Client: The target is the sporulation initiation factor Spo0A C-terminal domain-containing protein from Eubacteriales.

Target sequence: MPLKDIILLIQSVSGHPCHKSYYHLALAVYYCCDFQIYHGFCLDRQIYPLISDETELPVKSISRSISRAVCDCWDYGNRKKLDQIASRHLTEKPTPKEFIVYLCSYLMGFSADLMI

Starting nanobody: QVQLVETGGGLVQPGGSLRLSCTASGFTTPITLMRWVRQAPGKGLEWLSGIKVDGSKKTYADSVKGRFTISRDNAKNTLYLQMNSLQPDDTAVYFCAATVNESDSDDFYYNLRVYWGQGTQVTVSS

Structure prediction before any mutation:
């Protein structure tokens, strides 16, 4: 999945589309889609180290950055588009893992239920 | 047609050594970063090491620091991983990855792409 397409999708949901946290989220989705690591994966052991290597930031910093991007989408973003991406009406803020899976499943054309 | 081909995997005894190679071909845009990642049976991905192809930096995961050495021959577009003091927990499929910027734009993050090899099996067993 091209990173540009992932960034454009995230921008359609985000409250503040120029924030650096959205690049970290986009990279997480990129690696998830590229290896098709959907069910039973651990973000901080499997995905975040790849982003950490690319950006030269600690894994904890990447984790915090992505959590912030998820909060921004939930608090200030396009909730109707987020529901469309999740293929359900969301009644509470998704976890970073859930959000990454929703984005990946939407881009790949899979059901999020098969991936969560 | 971009291609990364890993070689040098195989069966080795505990305490042994092995050198992996990854040859890059078909890249029209310069590679900026190359990496080694592994996946053990029933486990997820584990990043091991990265090298900036401009020679500015090499990085290692704590789990392999001191035992593994990453290097690159720029003339051959070949990445190496020298693995020493191998243990059964090092048994995995080892993947090579290469990062490029696929446009002339200075906006690196928008045009970043990572290519992956098919992987090579390393088995450490008595």
């Amino acid at each position: 999945m091209p990173l540009k397409d992932i960034i454009l999708l995230i921008q359609s949901v985000s409250g503040h589309p120029c924030h650096k946290s959205y690049y970290h989220l986009a990279l997480a989705v990129y690696y998830c889609c590229d290896f098709q690591i959907y069910h039973g994966f651990c973000l901080d052991r499997q995905i975040y180290p790849l982003i950490s290597d690319e950006t030269e930031l600690p894994v904890k910093s990447i984790s915090r950055s992505i959590s912030r991007a998820v909060c921004d989408c939930w608090d200030y973003g396009n909730r109707k588009k987020l529901d469309q991406i999740a293929s359900r009406h969301l009644t509470e803020k998704p976890t970073p893992k859930e959000f990454i899976v929703y984005l990946c499943s939407y881009l790949m054309g899979f059901s999020a239920d098969l991936m969560i | 047609q971009v291609q990364l081909v890993e070689t040098g995997g195989g069966l080795v005894q505990p305490g042994g050594s092995l050198r992996l190679s990854c040859t890059a071909s078909g890249f029209t845009t310069p590679i900026t970063l190359m990496r080694w990642v592994r996946q053990a049976p029933g486990k997820g991905l584990e990043w091991l090491s990265g090298i900036k192809v401009d020679g500015s930096k090499k990085t290692y995961a704590d789990s392999v620091k001191g035992r593994f050495t990453i290097s690159r021959d720029n003339a051959k577009n070949t990445l190496y991983l020298q693995m020493n003091s191998l243990q059964p927990d090092d048994t995995a499929v080892y993947f090579c990855a290469a990062t490029v910027n696929e446009s002339d734009s200075d906006d690196f993050y928008y045009n970043l792409r990572v290519y992956w090899g098919q992987g090579t099996q390393v088995t450490v067993s008595s």

Consultant: Every structure and every effect on binding discussed here comes from computation, not from measurement.

Client: Numbering straight along each chain, what does D107->M do in the nanobody's CDR3?

Consultant: Predicted affinity is essentially unchanged. Neither the aspartate nor the methionine keeps a steady contact with the target, so at this stage the charge appears to contribute little. The starting design remains the parent.

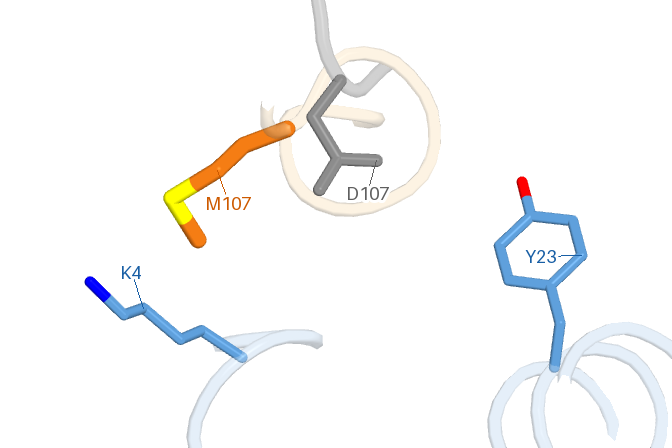
D107->M near target K4 and Y23, with the old side chain in gray, the new one in orange and target residues in blue. Throughout, dashed lines are the polar contacts of just the one model drawn; a bond that most other predictions lack is treated as absent in the text.

Client: What about N101->D, also in CDR3?

Consultant: This variant ranks higher and becomes the parent. Position 101 has no lasting contact before or after, but its loop engages differently. Binder D107 gains a salt bridge to target K4, binder N111 settles against that lysine, and binder Y109 takes over from Y110 against target I7. The benefit is probably indirect, through the way CDR3 sits.

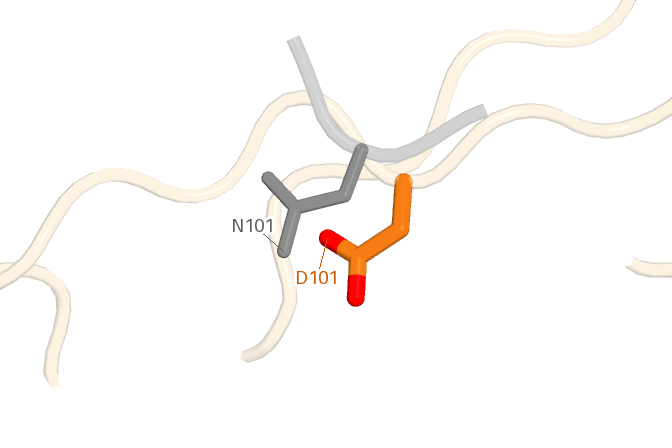
N101->D, with no target residue close enough to be drawn.

Client: And F108->Y together with N111->G in that loop?

Consultant: The pair comes out far behind in the prediction. In the parent, binder N111 rests against target K4 and binder F108 has no steady partner. The variant cannot be placed reliably on the target. Glycine might loosen the loop, but the two replacements cannot be judged separately.

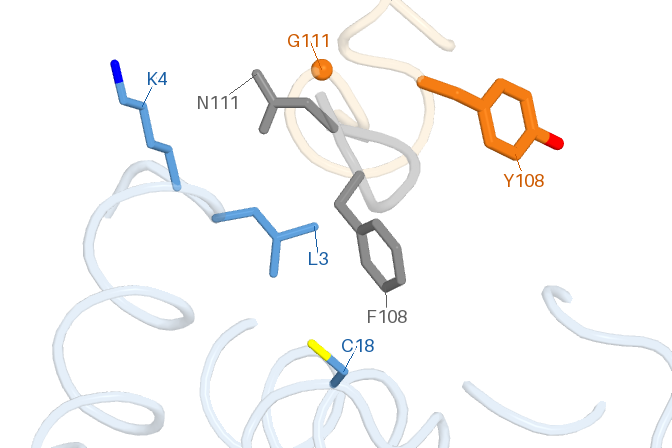
F108->Y and N111->G, with target L3, K4 and C18.

Client: How does N111->F fare alone?

Consultant: It ranks far lower. The asparagine lies against target K4, whereas the phenylalanine variant has no trustworthy binding arrangement. A rigid aromatic ring may be hard to accommodate there, though no contacts are available to confirm that.

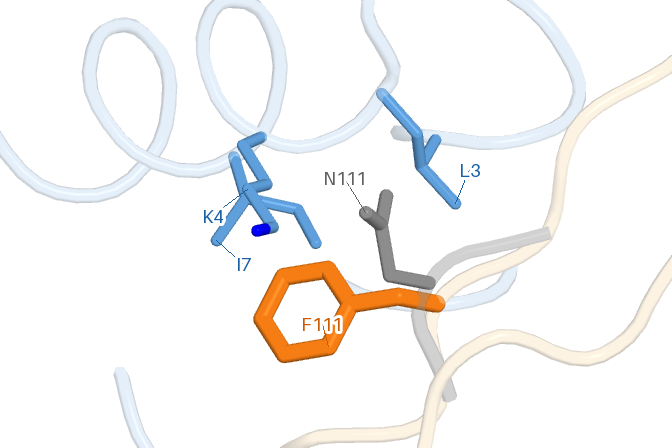
N111->F, with target L3, K4 and I7.

Client: Suppose CDR3 takes both Y110->K and L112->M.

Consultant: Predicted affinity increases, and both are carried forward. Binder L112 lies against target E54, while M112 reaches target L27, Y30 and Y31, a hydrophobic patch that suits methionine. Binder K110 only grazes target L3 and Y23, giving up the backbone hydrogen bond that Y110 makes to Y23. Binder K57 also gains packing against target E56. The hydrophobic contact is a plausible cause, but neither replacement is isolated.

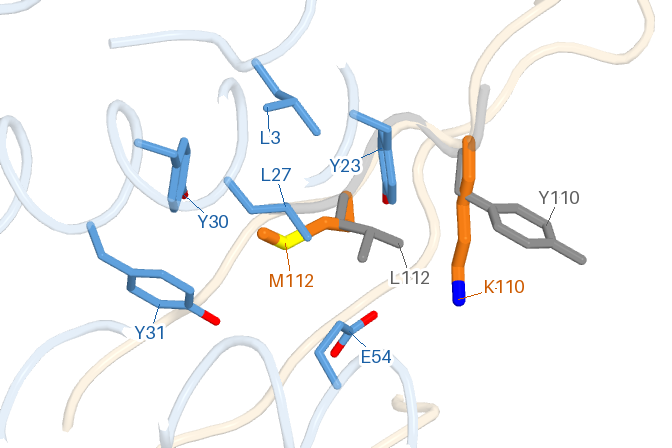
Y110->K and L112->M, with target L3, Y23, L27, Y30, Y31 and E54.

Client: Staying at that position, what about M112->I?

Consultant: It is predicted to bind more tightly and becomes the parent. Isoleucine keeps target L27 and exchanges Y30 and Y31 for E54. Nearby, the backbone of binder K110 now hydrogen-bonds to target Y23, and binder Y109 bonds to the backbone of target C18. The shorter, branched side chain may seat the loop better.

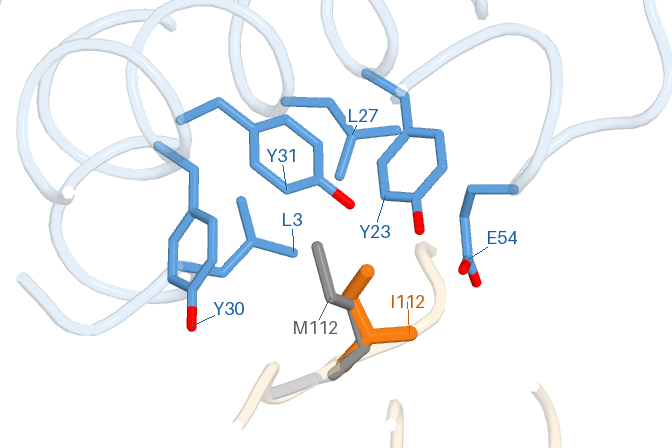
M112->I, with target L3, Y23, L27, Y30, Y31 and E54.

Client: Over in CDR1, what happens with R35->N?

Consultant: Predicted affinity decreases sharply. Binder R35 forms salt bridges with target D53 and E54, packs against D53, and hydrogen-bonds to target Y31 and the backbone of L50. With asparagine, no dependable complex emerges. It presumably lacks both the reach and the charge for this acidic site.

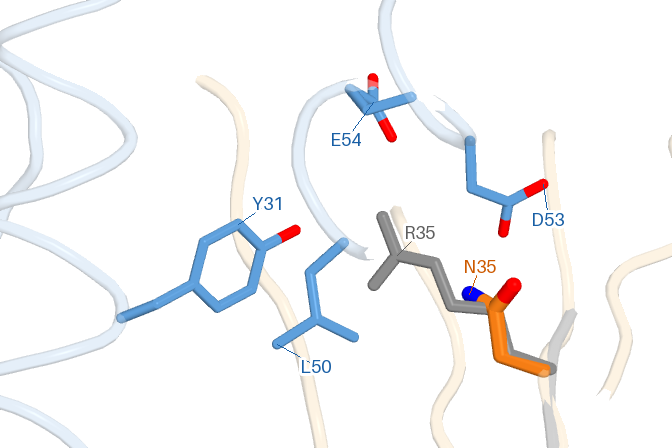
R35->N, with the variant laid onto the parent's pose beside target Y31, L50, D53 and E54.

Client: And a hydrophobic residue there, R35->V?

Consultant: That ranks far below the parent. Valine only brushes target L50 and D53 and replaces none of the arginine's salt bridges or hydrogen bonds. Binder K57 also loses its salt bridge to target E56. Binder K110 gains packing against target Y23, apparently too little to compensate.

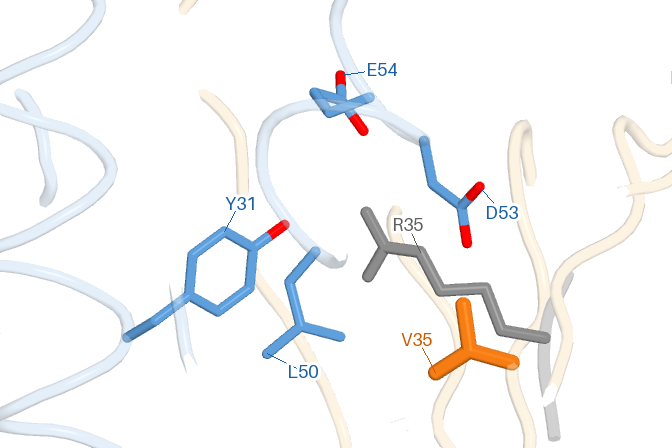
R35->V, with target Y31, L50, D53 and E54.

Client: What does K110->P do in CDR3?

Consultant: The prediction is about level, so the parent keeps K110. Proline preserves the backbone hydrogen bond to target Y23 and adds packing against that ring. Because the bond uses the main chain, the lysine side chain seems dispensable.

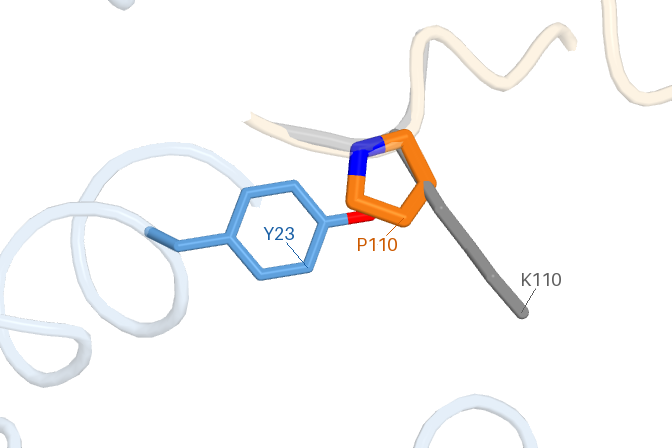
K110->P, with target Y23.

Client: How about R35->S in CDR1?

Consultant: It is predicted to bind much more weakly, and its position on the target is uncertain. Serine can form hydrogen bonds, but it is short and neutral. As with asparagine and valine, the likely problem is losing a long, positive side chain that reaches target Y31, D53 and E54 together.

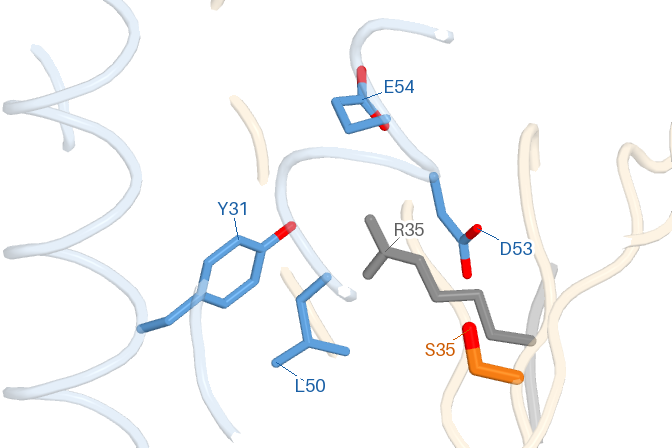
R35->S, with target Y31, L50, D53 and E54.

Client: What is the effect of F108->I in CDR3?

Consultant: It ranks about the same and is not kept. In the current parent, binder F108 leans against target C18, while isoleucine finds no steady partner. That contact therefore appears to be worth little.

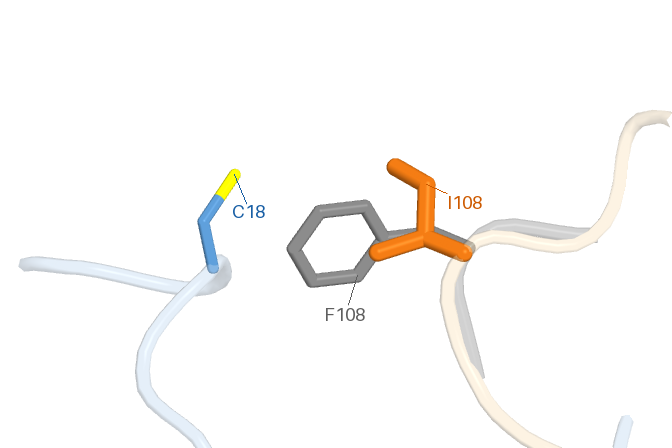
F108->I, with target C18.

Client: And N111->M, further along the loop?

Consultant: Predicted affinity hardly moves, and the parent stands. Methionine extends the contact from target K4 to L3 and I7. Around target E54, binder K110 gains a salt bridge and binder K52 a hydrogen bond to the backbone, but binder R35 loses its salt bridge. These shifts may cancel out, so broader contact need not mean a higher rank.

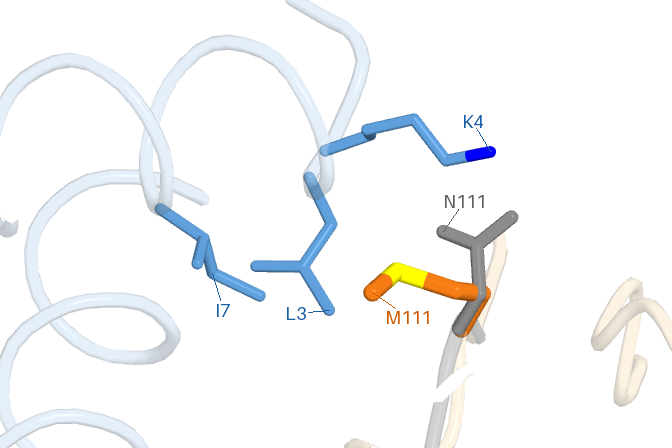
N111->M, with target L3, K4 and I7.

Client: What about N111->L?

Consultant: This too comes out roughly even, so N111 stays. Leucine lies against target K4 as asparagine does. Binder K110 gains a salt bridge to target E54, while binder D104 and D107 lose theirs to K4, and binder Y109 loses its bond to the target C18 backbone. The contacts do not readily explain why those losses cost so little.

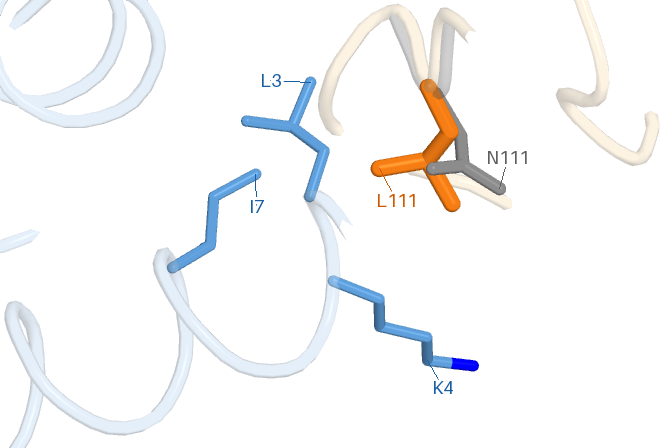
N111->L, with target L3, K4 and I7.

Client: Near the end of CDR3, how does V114->I compare?

Consultant: It comes out behind in the prediction. Both residues pack against target Y30 and Y31 and make a backbone hydrogen bond to Y30. Elsewhere, binder L33 loses contact with target D53, and binder K110 trades its backbone bond to target Y23 for packing. The extra carbon may nudge a snug interface out of position.

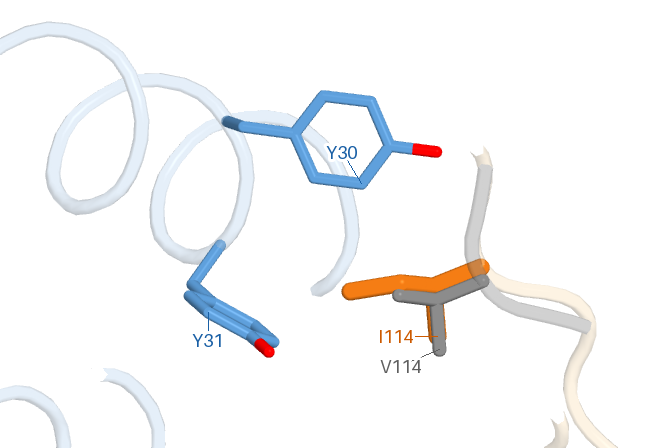
V114->I, with target Y30 and Y31.

Client: What if CDR3 gains a charge through F108->R?

Consultant: There is no appreciable change in rank, and the parent is retained. Arginine gives up the phenylalanine's contact with target C18, and binder Y109 loses its hydrogen bonds to the backbone of target P17 and H19. Together with the isoleucine variant, this suggests that position 108 is tolerant.

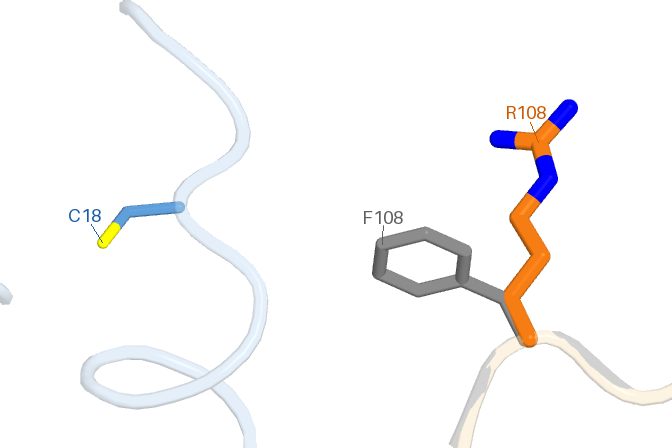
F108->R, with target C18.

Client: And its neighbor, with D107->P?

Consultant: Predicted affinity decreases greatly. The parent's D107 forms a salt bridge with target K4, whereas proline has no steady contact. Binder F108 also leaves target C18, and binder Y109 loses its bonds to the backbone of target C18 and H19, although binder K110 gains packing against target Y23. Since N111->L loses the same salt bridge at little cost, proline's restriction of the loop backbone may matter more than the missing charge.

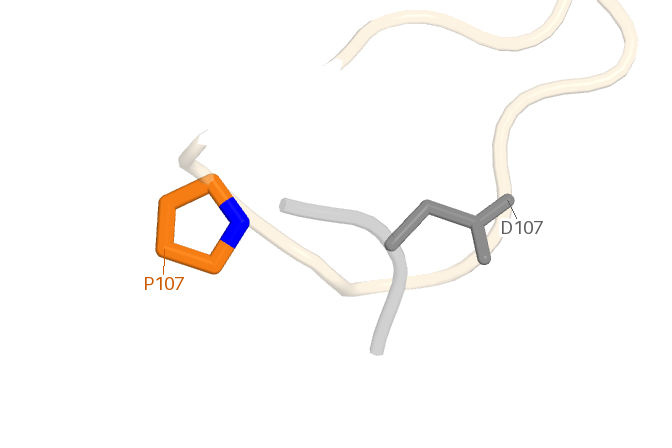
D107->P, with the old binder laid onto the new pose and no target residue close enough to be drawn.

Client: What happens with Y109->S and R113->L together in CDR3?

Consultant: The variant ranks far lower. Binder Y109 packs against target I7 and Y23 and hydrogen-bonds to the backbone of target P17, C18 and H19, while binder R113 only skims target Y30. After the replacements, no binding mode is predicted with confidence. Losing the tyrosine is the likelier cause, but a role for R113 cannot be excluded.

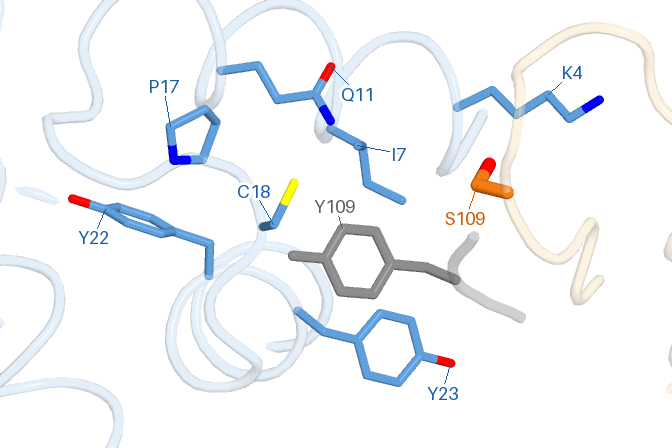
Y109->S, with the variant laid onto the parent's pose beside target K4, I7, Q11, P17, C18, Y22 and Y23.

Client: Which design ranks highest overall?

Consultant: The one carrying N101->D, Y110->K and L112->I, the last by way of methionine. It is predicted to bind far more tightly than the start, with a confidently modelled interface.

Its sequence: QVQLVETGGGLVQPGGSLRLSCTASGFTTPITLMRWVRQAPGKGLEWLSGIKVDGSKKTYADSVKGRFTISRDNAKNTLYLQMNSLQPDDTAVYFCAATVDESDSDDFYKNIRVYWGQGTQVTVSS

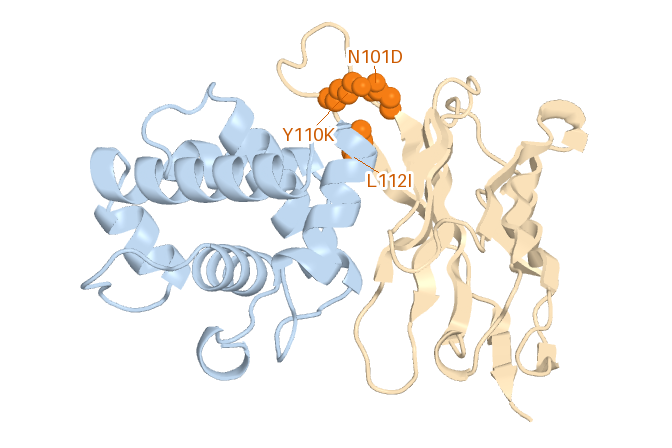
The whole final complex, with the target in pale blue, the binder in pale orange and the side chains that differ from the start as orange spheres.

Client: So what does this target want from a binder?

Consultant: The predictions favor positive charge facing the target's acidic D53, E54 and E56. Binder R35 is the clearest case, with K52 and K57 pairing with target E56. The nanobody framework adds hydrophobic contact: W47 against target P49, L50 and D53, L45 against target F35, and W116 against target Y31 and F35. No variant tests those lysines or framework residues.

In CDR3, they favor aspartate at 101, apparently for its effect on the loop, isoleucine at 112 against target L27 and E54, and valine at 114 against target Y30 and Y31. Tyrosine at 109 probably matters, since it combines ring packing with hydrogen bonds to the target backbone. Binder D104 and D107 complement target K4, though those salt bridges seem expendable. There is latitude at binder 108, at 110 for lysine or proline, and at 111 for asparagine, methionine or leucine.

The predictions argue against shorter, neutral residues at binder 35, proline at 107, phenylalanine at 111 and isoleucine at 114. They also disfavor F108->Y combined with N111->G, and Y109->S combined with R113->L.